The target was an HK97 gp10 family phage protein from Paenibacillus.

Target sequence: MGGKGFDVSGLRKLLGNIRGAKQDTRRFIENCVKELANRLLAKVIPRTPSDSGVLRAGWQLGPVVWEANGSCSVELLNAVDYAPYVEYGHRTVNHMGWVEGRFMLTFSVEELERELPPLLERRLKQYLDRIWR

Starting nanobody, numbered sequentially like the target: QVQLVESGGGLVQAGGSLRLSCTASGYTKNILIMAWYRQAPGKERELVAAILSGGSTYYADSVKGRFTISRDNTKNTVSLQMDSLKPEDTAVYYCNAGRIDIGQIGLKDFWGQGTQVTVSS

Computed backbone of the complex, before any changes:
């Protein structure tokens, strides 16, 4: 199951021209992306069905990736082959009914999105106050 | 999705003042930071001043004490009051905004087209 990526490349562009800050800016952006991914993981695991533990143990954070265009991202993914059917729902084996999805990733993303604006402002203010005053 | 429109540029004598304004329109919810950059001919673009949605301000050393950034979050307008202008302040000034993109969990930046400020001796 493909995960949700985070893209904070706008922070890099906004901060990239501050005199003397380029190395600190890259580290700050990586830490923000990692924090967001870890917060998403912490939300999705409790929502994931736990009958065997296999699906819960299937959640993984990918590596931090810097792209040529300046994007920085980390993916949260679950490689268990039936994870998409648990997330979105599926037909029963006899094709006569439907099993409703659990939406463990979808609801976790929605919750994180509501928390995101105050979180990112607080992190950005802390960073700018440290490097620019 | 966000359009930034600058105004207030022009020609001014050294020691004079000028006020730049930038208004964001379109989908303007969650604009976290607004900033002014400038680029003089043959030089790299440099950050002049930035302001967070919470009101915290940051200035390049070259403009501290002379320039003041302010922001009206209800109108999504950022202004740059430029006092004691010097010929070295001559540049194209660009408005920049960083908006949190809730649908994709990230931050995207947007740029205005720029306004010319020319400070004559």
């Amino acid at each position: 199951m493909g995960g949700k990526g985070f893209d904070v490349s706008g922070l890099r562009k906004l901060l990239g021209n501050i005199r003397g800050a380029k190395q600190d800016t890259r580290r700050f952006i990586e830490n923000c992306v990692k924090e967001l991914a870890n917060r998403l993981l912490a939300k999705v695991i409790p929502r994931t069905p736990s009958d065997s533990g296999v699906l819960r143990a299937g959640w993984q954070l990918g590596p931090v990736v810097w792209e040529a265009n300046g994007s920085c991202s980390v993916e949260l993914l679950n490689a268990v082959d039936y994870a998409p059917y648990v997330e979105y729902g599926h037909r029963t084996v006899n094709h006569m009914g439907w099993v409703e999805g659990r939406f463990m990733l979808t609801f976790s993303v929605e919750e994180l999105e509501r928390e995101l604006p105050p979180l990112l402002e607080r992190r950005l203010k802390q960073y700018l106050d440290r490097i620019w005053r | 999705q966000v359009q930034l429109v600058e105004s207030g540029g022009g020609l001014v004598q050294a020691g004079g003042s000028l006020r730049l304004s930038c208004t964001a329109s379109g989908y303007t919810k969650n604009i976290l930071i607004m900033a002014w950059y400038r680029q003089a001919p043959g030089k790299e673009r440099e950050l002049v001043a930035a302001i967070l949605s919470g009101g915290s301000t940051y200035y390049a050393d070259s403009v501290k004490g002379r320039f003041t950034i302010s922001r009206d979050n209800t109108k999504n307008t950022v202004s740059l009051q430029m006092d004691s202008l010097k010929p070295e302040d001559t540049a194209v000034y660009y408005c920049n905004a960083g908006r949190i993109d809730i649908g994709q969990i990230g931050l995207k930046d947007f740029w205005g087209q720029g306004t010319q400020v020319t400070v004559s001796s």

All structures and the effects of every change were computed, not measured.

## Mutant 1: positions 52 and 54

p.Leu52Ala and p.Gly54Pro altered CDR2, where Leu52 lay against target Leu124 and Lys125, and the Gly54 backbone hydrogen-bonded to target Glu121. The pair produced far weaker predicted binding. No reliable pose emerged. Alanine removes hydrophobic bulk and proline has no backbone NH to donate, so either could have been responsible.

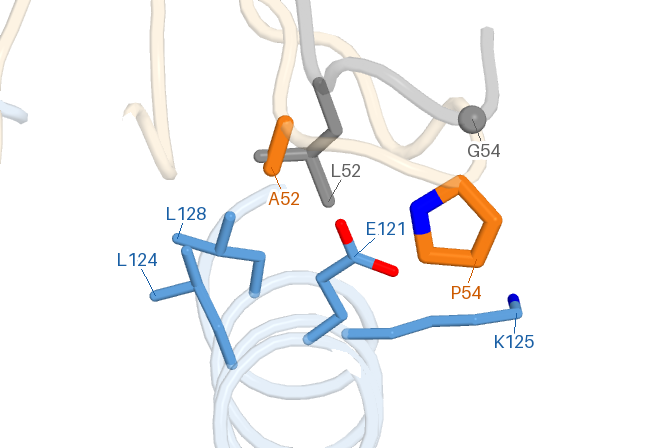
p.Leu52Ala and p.Gly54Pro near target Glu121, Leu124, Lys125 and Leu128, with old side chains gray, new ones orange and target residues blue. In every panel, a dashed line is a polar contact in that particular model; the text follows the consensus of the predictions, so the two can differ.

## Mutant 2: positions 58 and 100

p.Tyr58Phe and p.Ile100Leu came next. Tyr58 in CDR2 touched target Leu128 and Trp132 and hydrogen-bonded to Asp129, while Ile100 in CDR3 met target Leu116, Pro117 and Leu120. According to the prediction, the changes made the binder worse at holding the target. Its placement was uncertain, and the missing hydroxyl could not be separated from the altered branching.

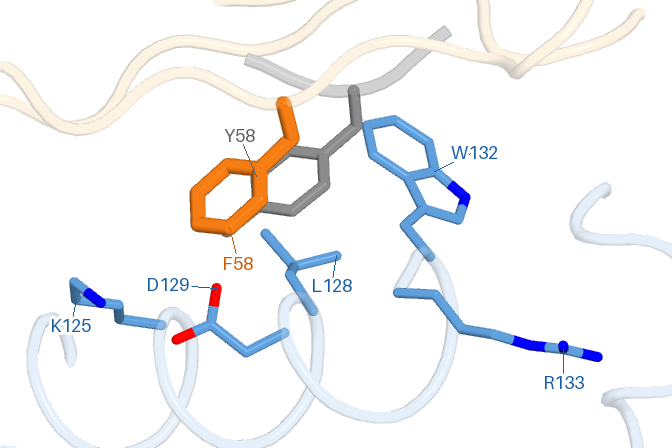
p.Tyr58Phe near target Lys125, Leu128, Asp129, Trp132 and Arg133.

## Mutant 3: position 106

p.Gly106Tyr added a ring where CDR3 had only grazed target Asp7, Val8 and Leu116. It pushed predicted binding downward. Tyr106 rested on target Asp7, perhaps a poor return for giving up glycine's flexibility in this pose.

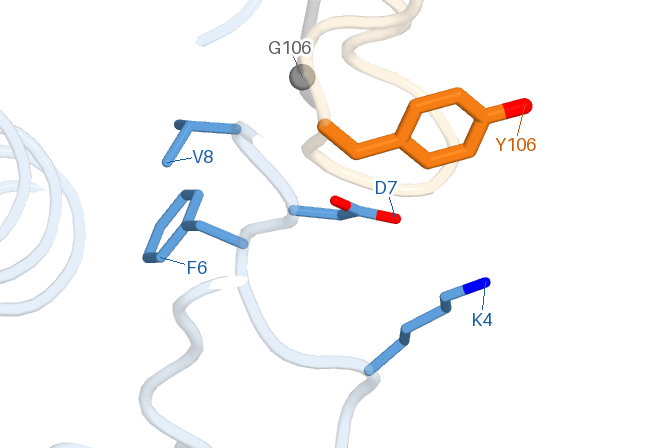
p.Gly106Tyr near target Lys4, Phe6, Asp7 and Val8.

## Mutant 4: positions 32 and 109

p.Leu32Asp replaced a CDR1 residue nestled against target Leu120, Glu121 and Leu124, and p.Asp109Ser a CDR3 residue touching target Gly10 and Lys13. Predicted affinity fell far below that of the starting design. The binder could not be placed with confidence. A negative charge among leucines and beside a glutamate was plausibly costly, although neither change was tested alone.

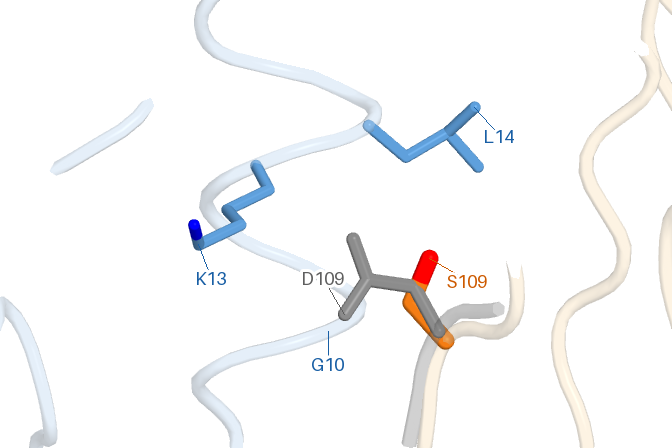
p.Asp109Ser near target Gly10, Lys13 and Leu14.

## Mutant 5: positions 107 and 108

p.Leu107Tyr and p.Lys108Gln changed neighbors in CDR3. Leu107 formed backbone hydrogen bonds with target Asp7 and Gly10 and leaned on Gly10 and Leu11, while Lys108 brushed target Gly10. With these changes, the modelled binder held the target more firmly, and both were carried forward.

Tyr107 contacted target Leu11 and Ile29, and its backbone now paired with target Cys72. Gln108 skimmed target Ser71, and binder Asn30 gained a hydrogen bond to target Glu113. CDR3 had traded the target's N-terminal segment for a strand, probably a better anchor, though the credit belonged to the pair.

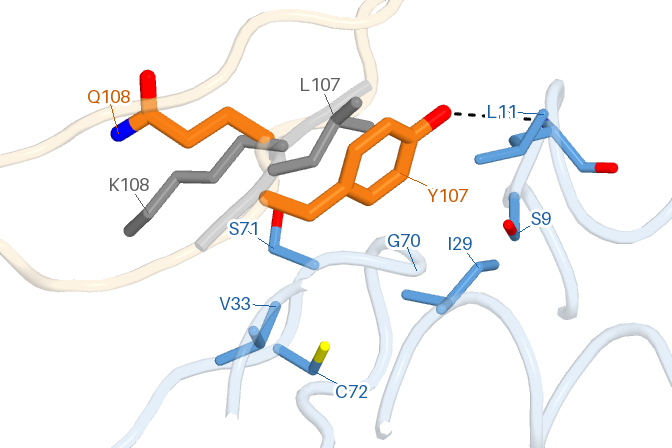
p.Leu107Tyr and p.Lys108Gln, with the old binder overlaid on the new pose, near target Ser9, Leu11, Ile29, Val33, Gly70, Ser71 and Cys72.

## Mutant 6: position 106

p.Gly106Lys revisited the glycine, now in faint contact with target Val33, Leu36, Cys72 and Ser73. The change produced tighter predicted binding, making this the best design so far. Lys106 formed a salt bridge with target Glu67 and lay along Ser73, although binder Ile102 lost contact with target Val109. The new charge pair likely explained the gain. Tyrosine had faced different surroundings here, before CDR3 moved.

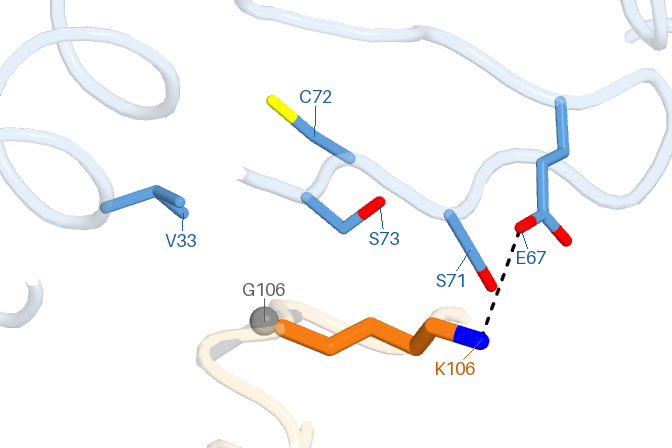
p.Gly106Lys near target Val33, Glu67, Ser71, Cys72 and Ser73.

## Mutant 7: positions 58 and 107

p.Tyr58Phe was combined with p.Tyr107Leu. Tyr58 lay on target Leu128, Asp129 and Trp132, hydrogen-bonding to Asp129, and Tyr107 touched target Ile29 and paired with Cys72. The prediction was a binder much worse at holding the target.

Phe58 lost the hydrogen bond and the Trp132 contact. Leu107 kept the backbone pairing but met target Val33 instead of Ile29. Binder Leu32, Leu52 and Asp109 also lost contacts. Leucine may have filled the tyrosine's space poorly, but either change could have contributed.

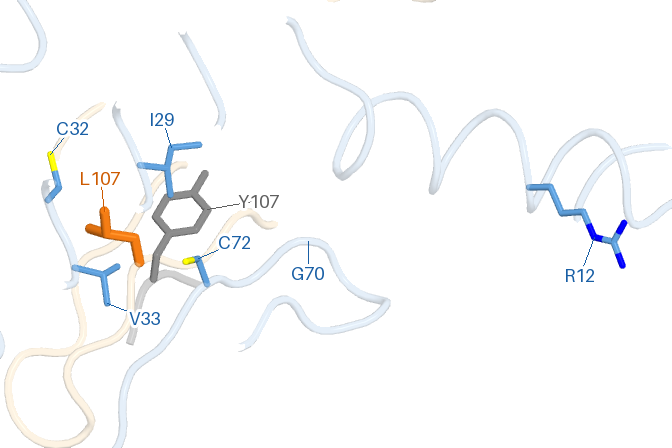
p.Tyr107Leu near target Arg12, Ile29, Cys32, Val33, Gly70 and Cys72.

## Mutant 8: positions 105 and 107

p.Ile105Phe and p.Tyr107Asn changed two residues whose backbones paired with target Val74 and Cys72, respectively. Ile105 also sat among target Leu36, Ala37, Leu40, Val74 and Leu76, and Tyr107 against target Ile29. Together the changes pushed predicted binding sharply downward.

The pose shifted and both strand pairings disappeared. Phe105 merely grazed target Asp7, to which the Asn107 backbone hydrogen-bonded. Phenylalanine may have been too large for the pocket, or asparagine too small and polar to cover Ile29.

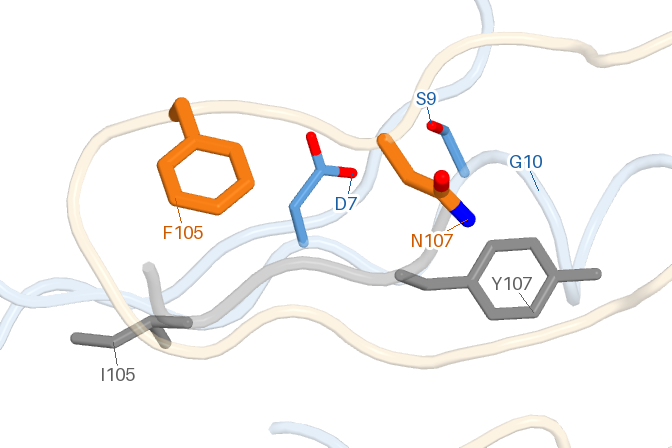
p.Ile105Phe and p.Tyr107Asn, with the old binder overlaid on the new pose, near target Asp7, Ser9 and Gly10.

## Mutant 9: position 33

p.Ile33Leu swapped isomers at a CDR1 position touching target Leu124. Predicted affinity stayed about level with the best design so far, so Ile33 was kept. Leu33 only brushed target Leu124 and Leu128, suggesting that close packing here mattered little.

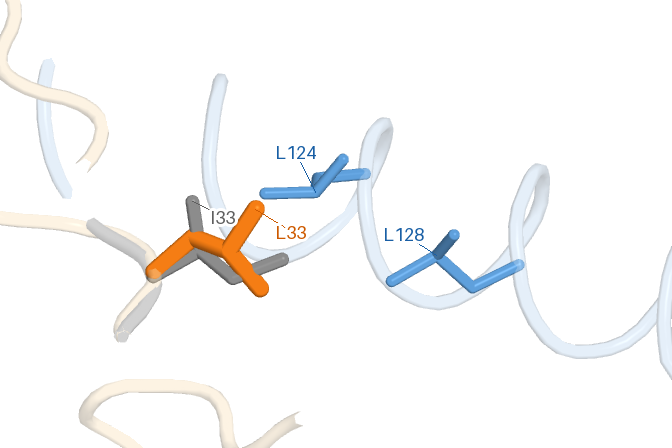
p.Ile33Leu near target Leu124 and Leu128.

## Mutant 10: positions 56 and 58

p.Ser56Thr changed a CDR2 residue resting on target Lys125, while p.Tyr58Phe removed the hydroxyl facing target Asp129. The modelled binder held the target about as firmly, and neither change was kept.

Thr56 still met Lys125, and Phe58 covered target Lys125, Leu128, Asp129 and Trp132. Binder Ser53 gained a hydrogen bond to target Glu121, while binder Asn30 and Leu52 lost some packing. The hydroxyl looked dispensable, which pointed toward position 107 as the larger problem in mutant 7.

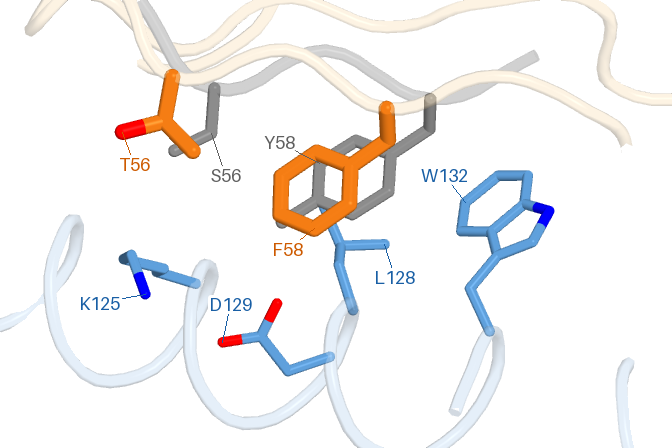
p.Tyr58Phe and p.Ser56Thr near target Lys125, Leu128, Asp129 and Trp132.

## Mutant 11: positions 58 and 101

p.Tyr58Phe, at the hydrogen bond to target Asp129, was paired with p.Asp101Asn, at a CDR3 position skimming target Leu36. The result was essentially unaltered predicted binding, and neither was adopted. Phe58 retained its packing on target Leu128, Asp129 and Trp132, and Asn101 remained peripheral. Again, the ring seemed to do the work at position 58.

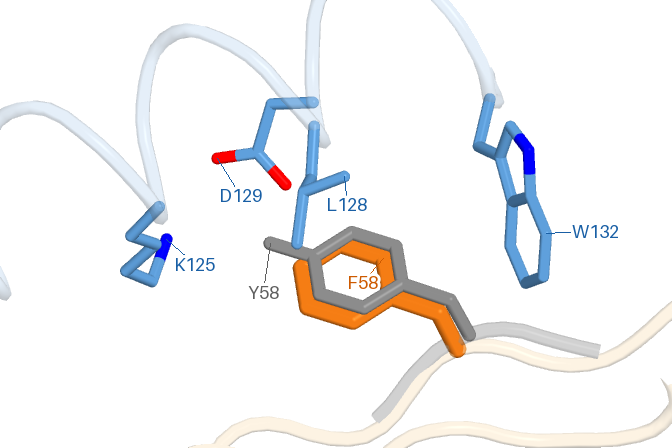
p.Tyr58Phe near target Lys125, Leu128, Asp129 and Trp132.

## Mutant 12: positions 53 and 96

p.Ser53Val replaced a residue in slight contact with target Glu121, and p.Asn96Arg one with no stable target partner. According to the prediction, the binder was no better or worse at holding the target, and both changes were dropped. Val53 leaned on Glu121, while Arg96 found no partner. A small hydrophobic group against a glutamate presumably offered little.

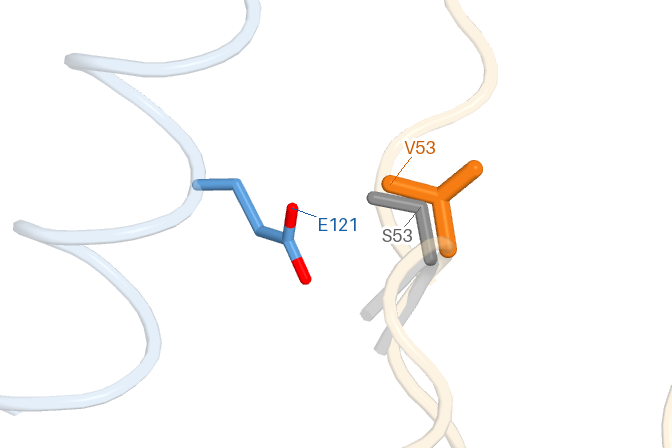
p.Ser53Val near target Glu121.

## Mutant 13: position 59

p.Tyr59Asn removed a CDR2 ring that by now only grazed target Trp132. It moved predicted binding neither way and was not kept. Asn59 was equally marginal, and binder Ile100 picked up a contact with target Leu36. Position 59 apparently lay at the rim of the interface.

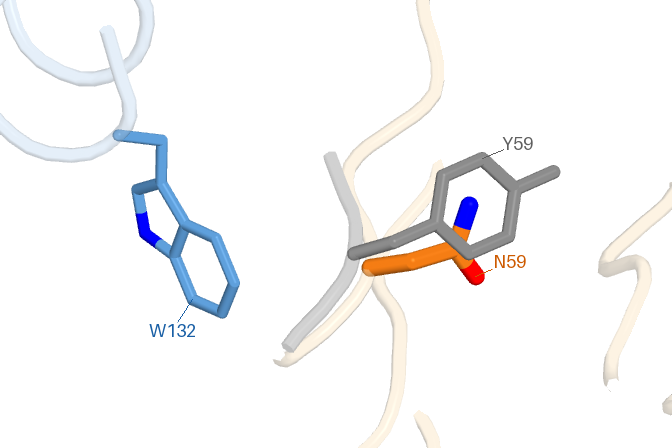
p.Tyr59Asn near target Trp132.

## Mutant 14: positions 53 and 58

p.Ser53Thr enlarged the residue brushing target Glu121, and p.Tyr58Leu replaced the ring spanning target Leu128, Asp129 and Trp132. Predicted affinity diminished relative to the best design so far. Thr53 stayed peripheral, while Leu58 kept Leu128 and Trp132 but lost Asp129 entirely. Since valine at 53 and phenylalanine at 58 had been tolerated, losing the broad aromatic surface was the likelier cause.

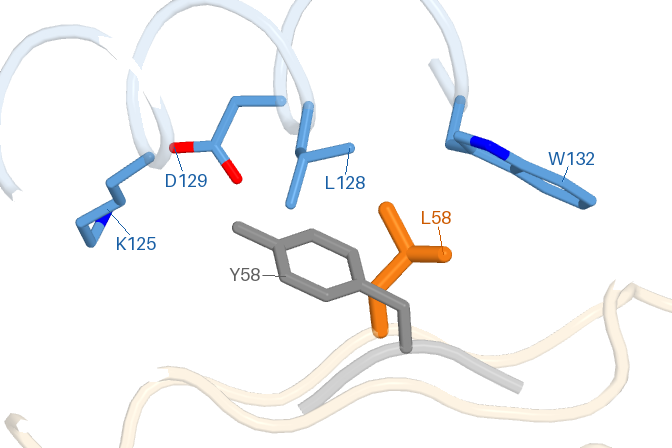
p.Tyr58Leu near target Lys125, Leu128, Asp129 and Trp132.

## Mutant 15: positions 96 and 102

p.Asn96Asp added a charge at a position without steady target contact. p.Ile102Pro replaced a CDR3 residue wedged among target Leu36, Leu112, Glu113, Leu116 and Pro117. With these changes, the modelled binder held the target far less firmly.

The pose shifted, Pro102 retained only Glu113, and Asp96 still had no partner. Binder Lys29 and Asn30 lost their salt bridge and hydrogen bond to target Glu113. Proline probably underfilled the site and constrained the loop, though an indirect effect of Asp96 remained possible.

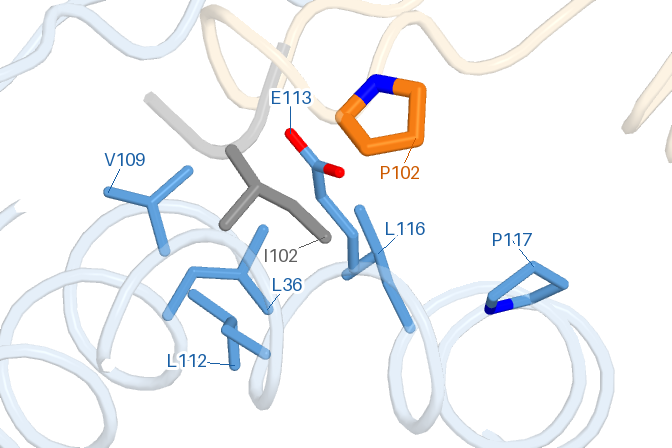
p.Ile102Pro near target Leu36, Val109, Leu112, Glu113, Leu116 and Pro117.

## Mutant 16: position 100

p.Ile100Leu, this time alone, changed a residue lying against target Leu120. It produced weaker predicted binding. Leu100 reached both target Leu36 and Leu120, but binder Leu32 lost Leu120 and binder Ile102 lost target Leu116. The different branching seemingly disturbed its neighbors, and may also have contributed in mutant 2.

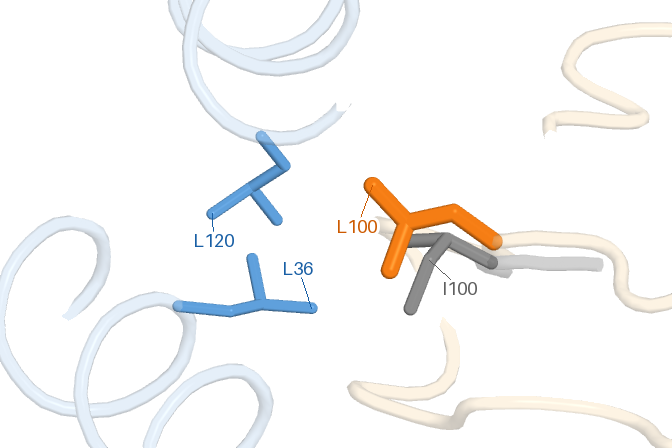
p.Ile100Leu near target Leu36 and Leu120.

## The resulting design

The best design overall was mutant 6, carrying p.Gly106Lys, p.Leu107Tyr and p.Lys108Gln. It had a confidently modelled interface and was predicted to bind far better than the starting nanobody.

Final sequence: QVQLVESGGGLVQAGGSLRLSCTASGYTKNILIMAWYRQAPGKERELVAAILSGGSTYYADSVKGRFTISRDNTKNTVSLQMDSLKPEDTAVYYCNAGRIDIGQIKYQDFWGQGTQVTVSS

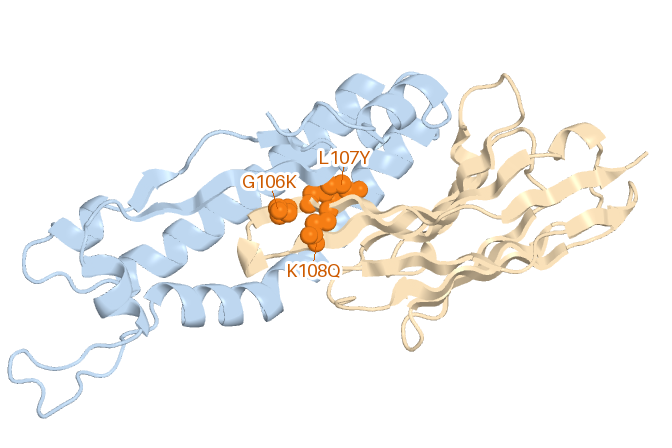
The whole final complex, with the target pale blue, the binder pale orange and side chains that differ from the start as orange spheres.

## What the predictions favored

The predictions favored a CDR3 whose backbone paired with target Cys72 and Val74, with tyrosine at binder position 107 against target Ile29 and lysine at 106 reaching target Glu67. Isoleucines at binder 100, 102 and 105 suited the hydrophobic surface around target Leu36, Leu40, Leu116 and Leu120.

Along the target's C-terminal helix, the favored design placed leucines at binder 32 and 52, glycine at 54 beside target Glu121, and an aromatic ring at 58, with or without its hydroxyl. Binder Lys29 and Asn30 supplied polar partners for target Glu113. Binder positions 33, 53, 56, 59 and 101 tolerated the substitutions in the neutral mutants without predicted gain.

The clearest change to avoid was leucine at binder 100. Charge at 32, alanine at 52, proline at 54 or 102, leucine at 58, phenylalanine at 105 and smaller residues at 107 were also disfavored, although each was tested only alongside another change.